# Mutating a nanobody against an amidohydrolase-related protein

The target is an amidohydrolase-related domain-containing protein from Candidatus Marsarchaeota group 1.

Target sequence, possibly a single domain: MAIDLHVHYVDISVIEALESEPMTYGVRVSEERDGYSFVFPNGEKRIMPYALTKIDDYEKRPGIEISVLSPWIELSRGGFTEDQAAKLFKLVNEGLFKVFKRNPKKFLFW

Starting nanobody (VHH) binder, numbered sequentially along the chain: QVQLVESGGGLVQPGRSLRLSCAASGYISSFSIRAWYRQAPGKQRELVASIYGNGDLDYADSVKGRFTISRDNGKNTVYLQMNSLKPEDTAVYYCNVRKYYYWGQGTQVTVSS

Modelled complex:
Amino acid sequence: MAIDLHVHYVDISVIEALESEPMTYGVRVSEERDGYSFVFPNGEKRIMPYALTKIDDYEKRPGIEISVLSPWIELSRGGFTEDQAAKLFKLVNEGLFKVFKRNPKKFLFW
Amino acid sequence: QVQLVESGGGLVQPGRSLRLSCAASGYISSFSIRAWYRQAPGKQRELVASIYGNGDLDYADSVKGRFTISRDNGKNTVYLQMNSLKPEDTAVYYCNVRKYYYWGQGTQVTVSS
Repeated sequence: MAIDLHVHYVDISVIEALESEPMTYGVRVSEERDGYSFVFPNGEKRIMPYALTKIDDYEKRPGIEISVLSPWIELSRGGFTEDQAAKLFKLVNEGLFKVFKRNPKKFLFW
Repeated sequence: QVQLVESGGGLVQPGRSLRLSCAASGYISSFSIRAWYRQAPGKQRELVASIYGNGDLDYADSVKGRFTISRDNGKNTVYLQMNSLKPEDTAVYYCNVRKYYYWGQGTQVTVSS
């Protein structure tokens, strides 16, 4: 049994919510050549690879029986207010939970 | 959910023009990628043209100067103007919105004498 402990995943629903409510979270998201561009409340820009939203690739990996999901680490930085951070954390975790419910024999999450 | 419907394909002679349209139902951010891909029989799907969220454009070398991608955010529509068509452009053309995520069912373009 092979277990991957470090699968970073951001559900597409998170991207869609951030795009529709930039003032609520203080994050602006855009799709650029190399990935999703995030501009955080402190003005910093980070690029998230498109692959982190593609859960099917993780479900189909031969030899990996369990994948432990966690969010993209950059989402926990960037000068958020406490309210913005709480809302973002809830949104991100709801996205991870959807993937877990889809295939609980294959995925776990923190 | 986003659904995409392509239109404008058909059979045309070499040297002619076609304009493909892709109408989307549902919300699409103005910052999402819009792209056209094509797939000929027995070949892998290839990028034809894309508009990124920041406005940057990409074109396959084989279509540069002949094809133009554009969008109308007010109509939730992306276009591909295809001029000077060649037999090598024969393929099923697919609309893509949000890098690899939402796809239409495709529209056939056939360029033949």

All structures and outcomes below are computed from models of the binding interface, not measured.

## Phe31Ile

Problem: What happens when the binder's CDR1 loop takes Phe31Ile?

Solution: The mutation is predicted to weaken binding. Phe31 rests against target Ser30 and shares a backbone hydrogen bond with target Glu31, whereas the variant has no reliable placement. Isoleucine branches close to the backbone and might disturb that pairing. The starting design remains the running best.

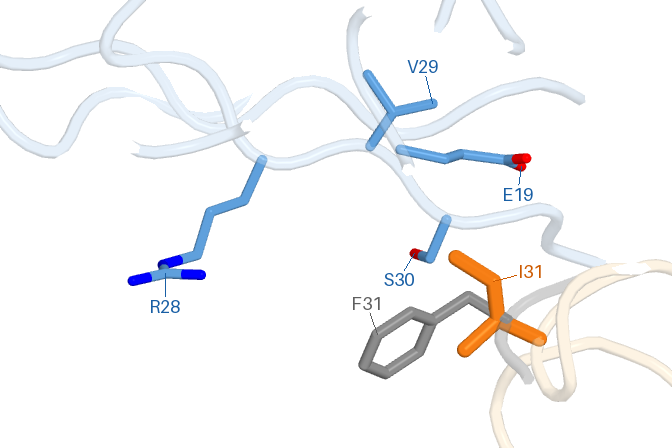
Phe31Ile, with the old side chain gray, the new one orange, and target Glu19, Arg28, Val29 and Ser30 blue. The close-ups each come from a single predicted structure, whose polar contacts are dashed; only those that persist from model to model count as bonds in the text.

## Phe31Gly and Tyr52Asp

Problem: How does the binder fare with Phe31Gly in CDR1 and Tyr52Asp in CDR2?

Solution: Predicted binding is about the same, so neither is kept. Gly31 gives up the contact with target Ser30 and only grazes target Glu31. Asp52 loses tyrosine's packing on target Glu32 but forms a salt bridge with target Arg33. Binder Asp56 and Asp58 lose their bridges to that arginine while other contacts form around it, so gains may offset losses.

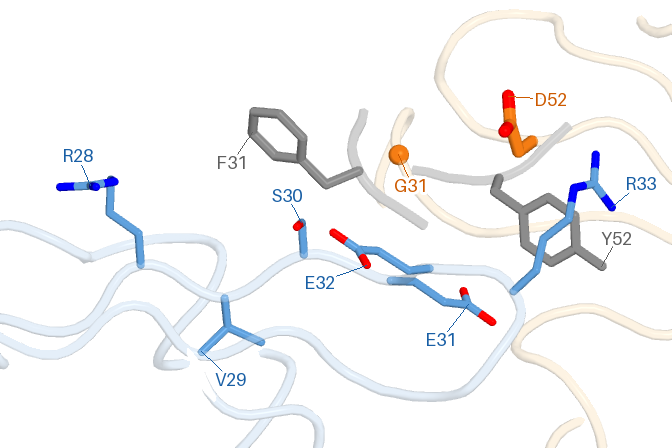
Phe31Gly and Tyr52Asp beside target residues Arg28 through Arg33.

## Lys99Val and Tyr102Arg

Problem: What do Lys99Val and Tyr102Arg do in the binder's CDR3?

Solution: Together they are predicted to weaken binding greatly, and are dropped. Lys99 lies against target Tyr50 and hydrogen-bonds through its backbone to target Glu31, while Tyr102 hydrogen-bonds to target Glu16. Arginine might seem a good partner for that glutamate, but the variant cannot be placed with confidence, and neither mutation can be singled out.

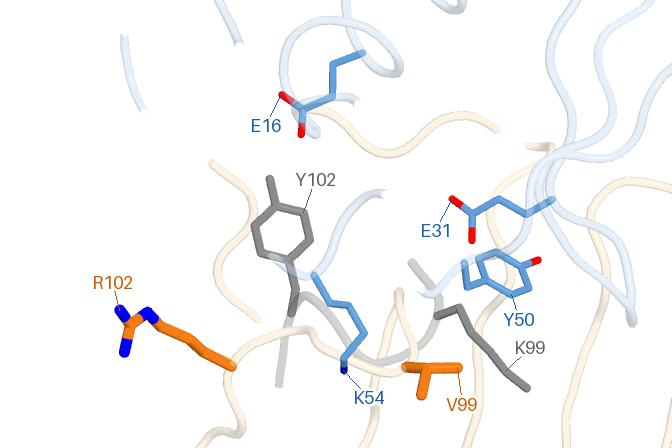
Lys99Val and Tyr102Arg laid onto the earlier design's pose, near target Glu16, Glu31, Tyr50 and Lys54.

## Tyr52Asp and Leu57Lys

Problem: What follows from Tyr52Asp and Leu57Lys in the binder's CDR2?

Solution: This pair is predicted to weaken binding, so the running best stands. Tyr52 packs against target Glu32 and Arg33, and Leu57 just brushes that arginine. The variant's pose is uncertain, leaving no contacts to explain why Asp52 fares worse here than alongside Gly31.

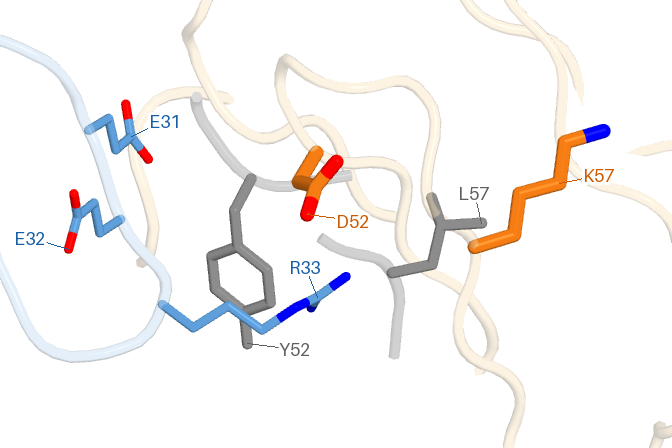
Tyr52Asp and Leu57Lys near target Glu31, Glu32 and Arg33.

## Phe31Ser

Problem: How does the binder respond to Phe31Ser in CDR1?

Solution: Serine is predicted to strengthen binding, and the variant becomes the running best. Ser31 still touches target Ser30 and hydrogen-bonds to the backbone of target Glu31, replacing the backbone-to-backbone bond. Binder Tyr52 and Lys99 gain hydrogen bonds to target Arg33, although binder Ser32 loses its bond to target Glu31. A small hydroxyl side chain plausibly suits this polar stretch of target strand.

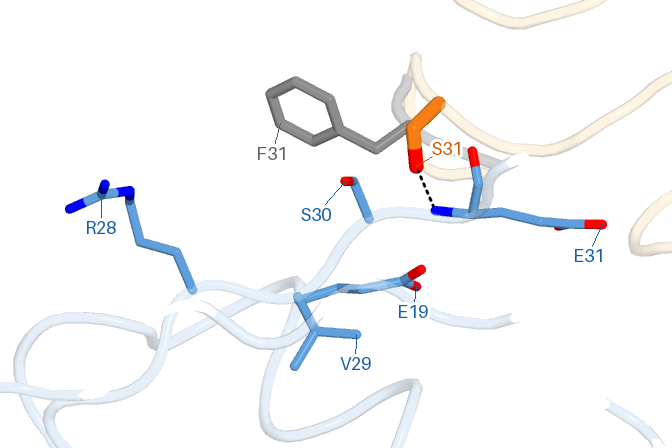
Phe31Ser with target Glu19 and Arg28 through Glu31.

## Ile33Arg and Arg34Lys

Problem: What comes of Ile33Arg and Arg34Lys in the binder's CDR1?

Solution: The two are predicted to strengthen binding, and both join the running best. Binder Arg33 keeps isoleucine's packing and backbone hydrogen bond with target Glu31, while position 34 has no lasting target contact before or after. Binder Ser31 and Gly53 now pair backbone to backbone with target Glu31, and the hydrogen bonds gained with Phe31Ser disappear. Added positive charge near a glutamate may help, but neither mutation is tested alone.

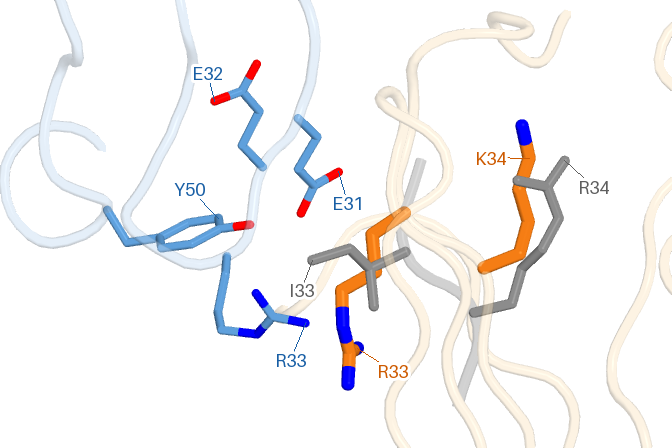
Binder Ile33Arg and Arg34Lys with target Glu31, Glu32, Arg33 and Tyr50.

## Asp56Gly and Arg98Leu

Problem: What if the binder takes Asp56Gly in CDR2 and Arg98Leu in CDR3?

Solution: Binding is predicted to weaken sharply, and the variant is discarded. Asp56 forms a salt bridge with target Arg33, while Arg98 bridges to Glu16 and Glu19 on a target helix and leans on target Ile12. Neither replacement carries a charge, and no dependable pose emerges. Lost charge pairing is a likely cause, though each mutation's share is unknown.

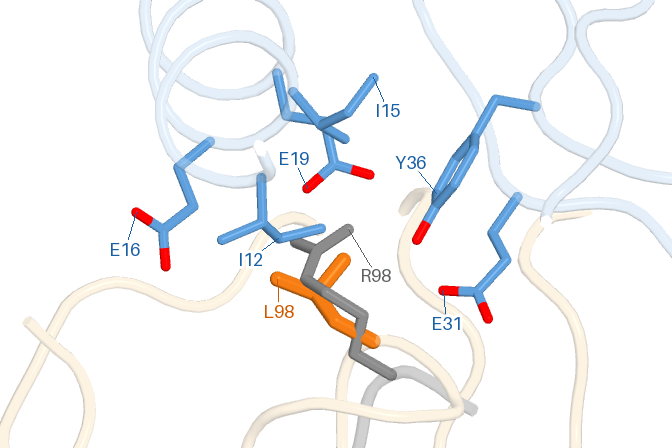
Arg98Leu among target Ile12, Ile15, Glu16, Glu19, Glu31 and Tyr36.

## Ser32Thr and Tyr52Leu

Problem: How do Ser32Thr in CDR1 and Tyr52Leu in CDR2 affect the binder?

Solution: Modelled binding hardly changes, and neither is adopted. Thr32, like serine, only skims target Glu19 and Glu31. Leu52 covers target Glu32 and Arg33 as tyrosine does, although binder Asp56 loses its salt bridge. This packing apparently does not require an aromatic ring.

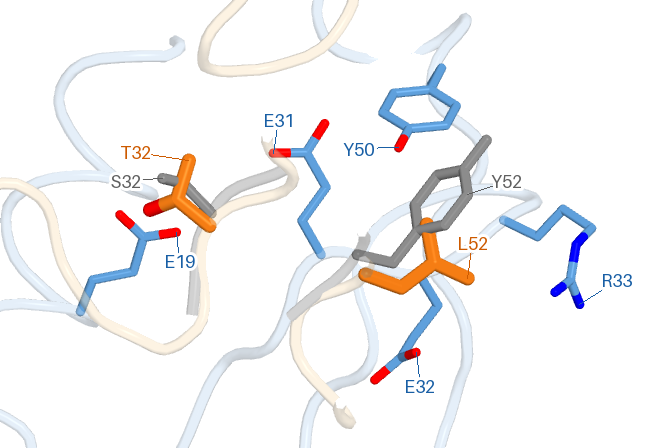
Ser32Thr and Tyr52Leu with target Glu19, Glu31, Glu32, Arg33 and Tyr50.

## Ser29Trp

Problem: What does Ser29Trp do in the binder's CDR1?

Solution: It leaves predicted binding roughly level, so the running best retains serine. Ser29 touches target Glu19, and the larger tryptophan reaches target Glu16 as well. Binder Arg98 also gains a salt bridge with target Glu31. These extra contacts bring no clear benefit.

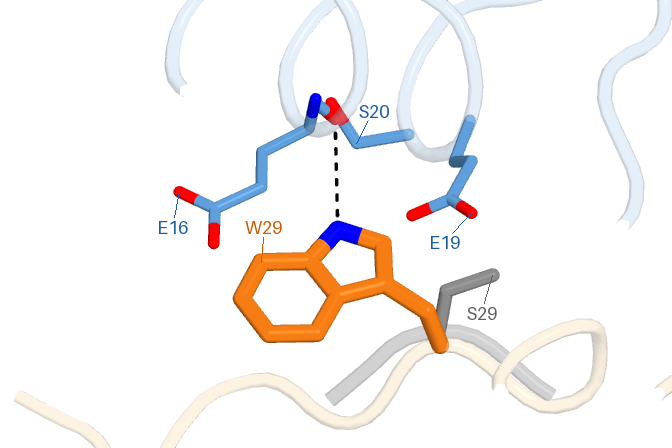
Ser29Trp beside target Glu16, Glu19 and Ser20.

## Asp58Gln and Tyr101Asn

Problem: Where do Asp58Gln in CDR2 and Tyr101Asn in CDR3 leave the binder?

Solution: They are predicted to weaken binding severely, and are set aside. Asp58 pairs with the charge of target Arg33, while Tyr101 lies against target Ile12 and hydrogen-bonds to the backbone of target Thr53. The variant finds no convincing position. Glutamine lacks the charge and asparagine the broad ring, so either loss, or both, could be responsible.

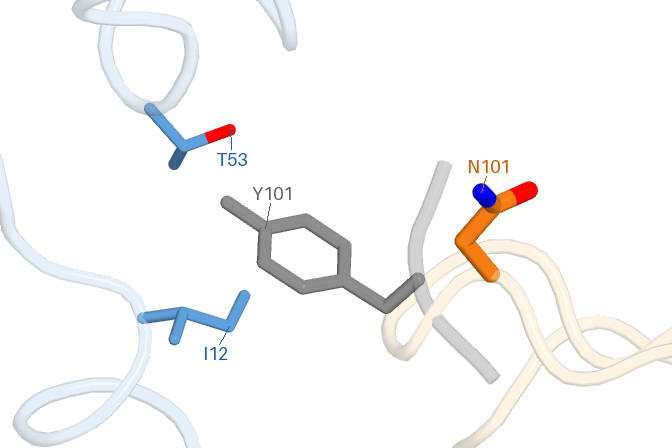
Tyr101Asn near target Ile12 and Thr53.

## Tyr27Glu and Ser29Trp

Problem: What results from Tyr27Glu with Ser29Trp in the binder's CDR1?

Solution: The combination is predicted to strengthen binding and becomes the running best. Glu27 hydrogen-bonds to target Ser20, where tyrosine only packed. Trp29 spreads over target Glu16 and Glu19 and now also bonds to Ser20. Binder Ser31 gains a hydrogen bond to target Glu19, and binder Arg98 settles against target Glu16. Since Trp29 alone makes little difference, Glu27 appears to contribute, either by itself or by helping seat the ring.

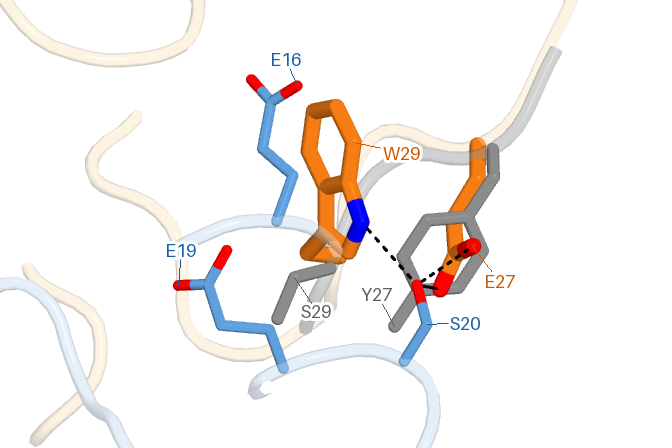
Tyr27Glu and Ser29Trp beside target Glu16, Glu19 and Ser20.

## Glu27Ser and Gly53Asp

Problem: How does the binder fare with Glu27Ser in CDR1 and Gly53Asp in CDR2?

Solution: Much weaker binding is predicted, so neither is kept. Both positions lose steady contact, ending Glu27's hydrogen bond to target Ser20 and Gly53's backbone pairing with target Glu31. Binder Trp29 also loses its hold on the helix. Aspartate may crowd the acidic target strand or be repelled by it, but its effect cannot be separated from that of Ser27.

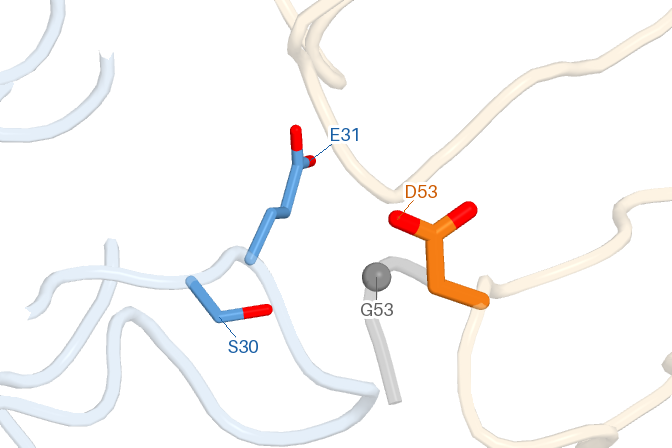
Gly53Asp next to target Ser30 and Glu31.

## Trp29Ser and Ser31Gly

Problem: What happens with Trp29Ser and Ser31Gly in the binder's CDR1?

Solution: These mutations are predicted to weaken binding, and the running best holds. Ser29 touches and hydrogen-bonds to target Glu19 but misses target Glu16 and Ser20. Gly31 preserves the backbone pairing with target Glu31 while losing target Glu19 and Ser30. Hydrogen bonds from binder Glu27 to target Ser20 and binder Arg98 to target Tyr36 also go. Shrinking both side chains probably leaves too little contact.

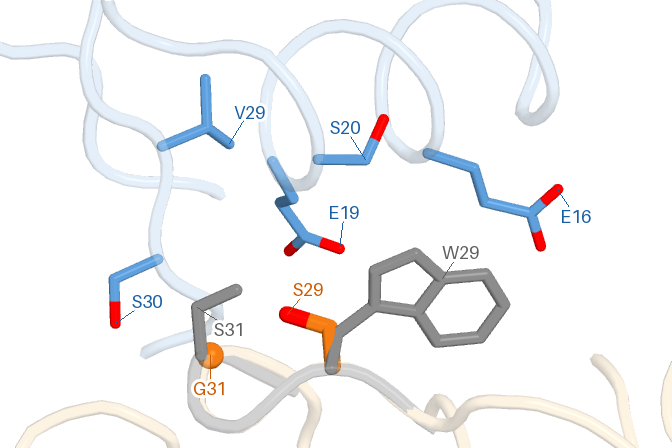
Trp29Ser and Ser31Gly with target Glu16, Glu19, Ser20, Val29 and Ser30.

## Asn54Tyr

Problem: What is the effect of Asn54Tyr in the binder's CDR2?

Solution: Tyrosine is predicted to weaken binding and is not carried forward. Asn54 rests on target Glu32 and makes a backbone hydrogen bond to target Ser30. Tyr54 touches both but lacks that bond, and binder Tyr52 slips off target Glu31. The bulkier ring may spoil the loop's close fit to the strand.

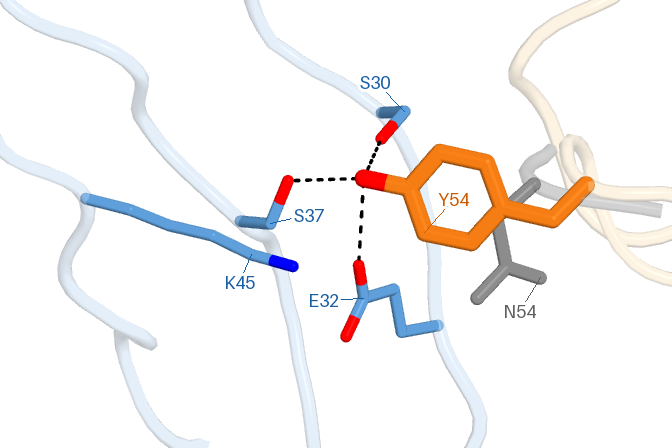
Asn54Tyr among target Ser30, Glu32, Ser37 and Lys45.

## Tyr101Phe

Problem: How does the binder respond to Tyr101Phe in CDR3?

Solution: Computed binding is essentially unchanged, and tyrosine stays. Phe101 cannot hydrogen-bond to the backbone of target Thr53, but it packs against that residue and still meets target Ile12. This suggests that the hydroxyl is dispensable when the ring remains.

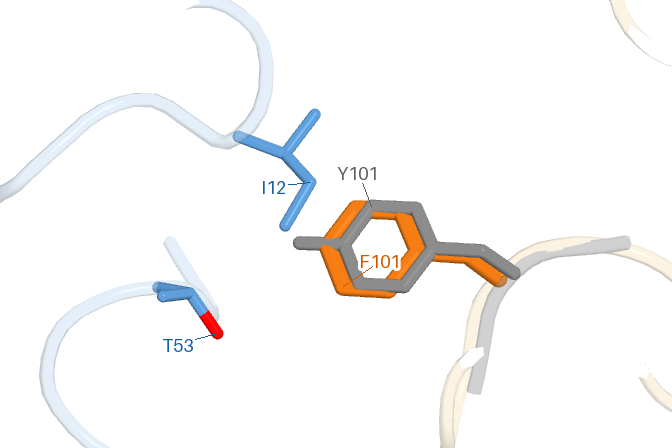
Tyr101Phe near target Ile12 and Thr53.

## Trp29Ser and Ser31Phe

Problem: What happens with Trp29Ser and Ser31Phe in the binder's CDR1?

Solution: Predicted binding stays about level, and the running best is unchanged. Ser29 again contacts only target Glu19, and binder Glu27 and Arg98 lose the same hydrogen bonds as with Trp29Ser and Ser31Gly. Unlike glycine, however, Phe31 maintains packing against target Glu19 and Ser30, which may explain the difference. Serine's earlier advantage over phenylalanine seems to depend on its neighbours.

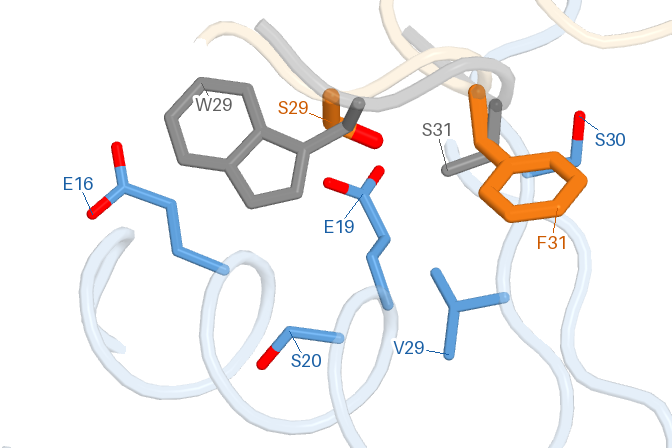
Trp29Ser and Ser31Phe with target Glu16, Glu19, Ser20, Val29 and Ser30.

## Tyr52Arg and Arg98Val

Problem: What if the binder takes Tyr52Arg in CDR2 and Arg98Val in CDR3?

Solution: The pair is predicted to weaken binding greatly, and is dropped. The binder adopts a different pose, with Arg52 leaving the strand for target Ile12 and a salt bridge to target Glu16. Val98 merely touches target Glu19, whereas Arg98 bridges to target Glu16, Glu19 and Glu31. Losing that network is a plausible cause, though the mutations are not isolated.

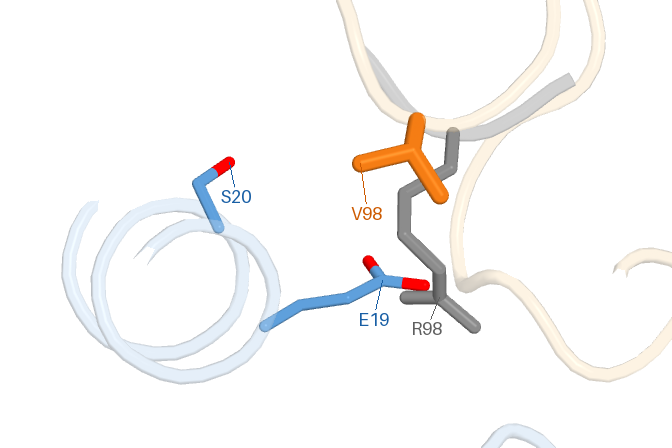
Arg98Val near target Glu19 and Ser20, with the old binder laid onto the new pose.

## The final design

The overall best carries Tyr27Glu, Ser29Trp, Phe31Ser, Ile33Arg and Arg34Lys. It is predicted to bind far more strongly than the start, with moderate confidence in the modelled interface.

Final sequence: QVQLVESGGGLVQPGRSLRLSCAASGEIWSSSRKAWYRQAPGKQRELVASIYGNGDLDYADSVKGRFTISRDNGKNTVYLQMNSLKPEDTAVYYCNVRKYYYWGQGTQVTVSS

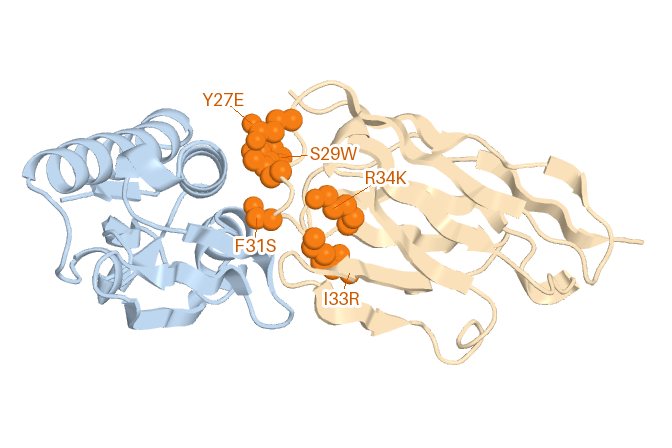
The final complex, with the target pale blue, the binder pale orange and side chains that differ from the start as orange spheres.

## What this target wants from a binder

The predictions favor complementary charges: binder Arg98 among target Glu16, Glu19 and Glu31, and binder Asp56 and Asp58 beside target Arg33. Every variant replacing one of these has much weaker predicted binding, although each carries a second mutation.

Along the target strand, the models favor backbone hydrogen bonds from binder Ser31, Arg33, Gly53, Asn54 and Lys99. Binder position 31 suits serine or, in some settings, phenylalanine, and position 52 accepts tyrosine or leucine for packing. At the target helices, the preferred binder has Glu27 with Trp29 near target Ser20 and an aromatic ring at 101 against target Ile12, and it retains Tyr102 beside target Glu16.

The predictions argue against isoleucine at binder position 31, tyrosine at 54, and stripping the side chains at 29 and 31 together. Less directly, they caution against aspartate at 53, combining Tyr52Asp with Leu57Lys or Lys99Val with Tyr102Arg, and removing the charges that carry the salt bridges.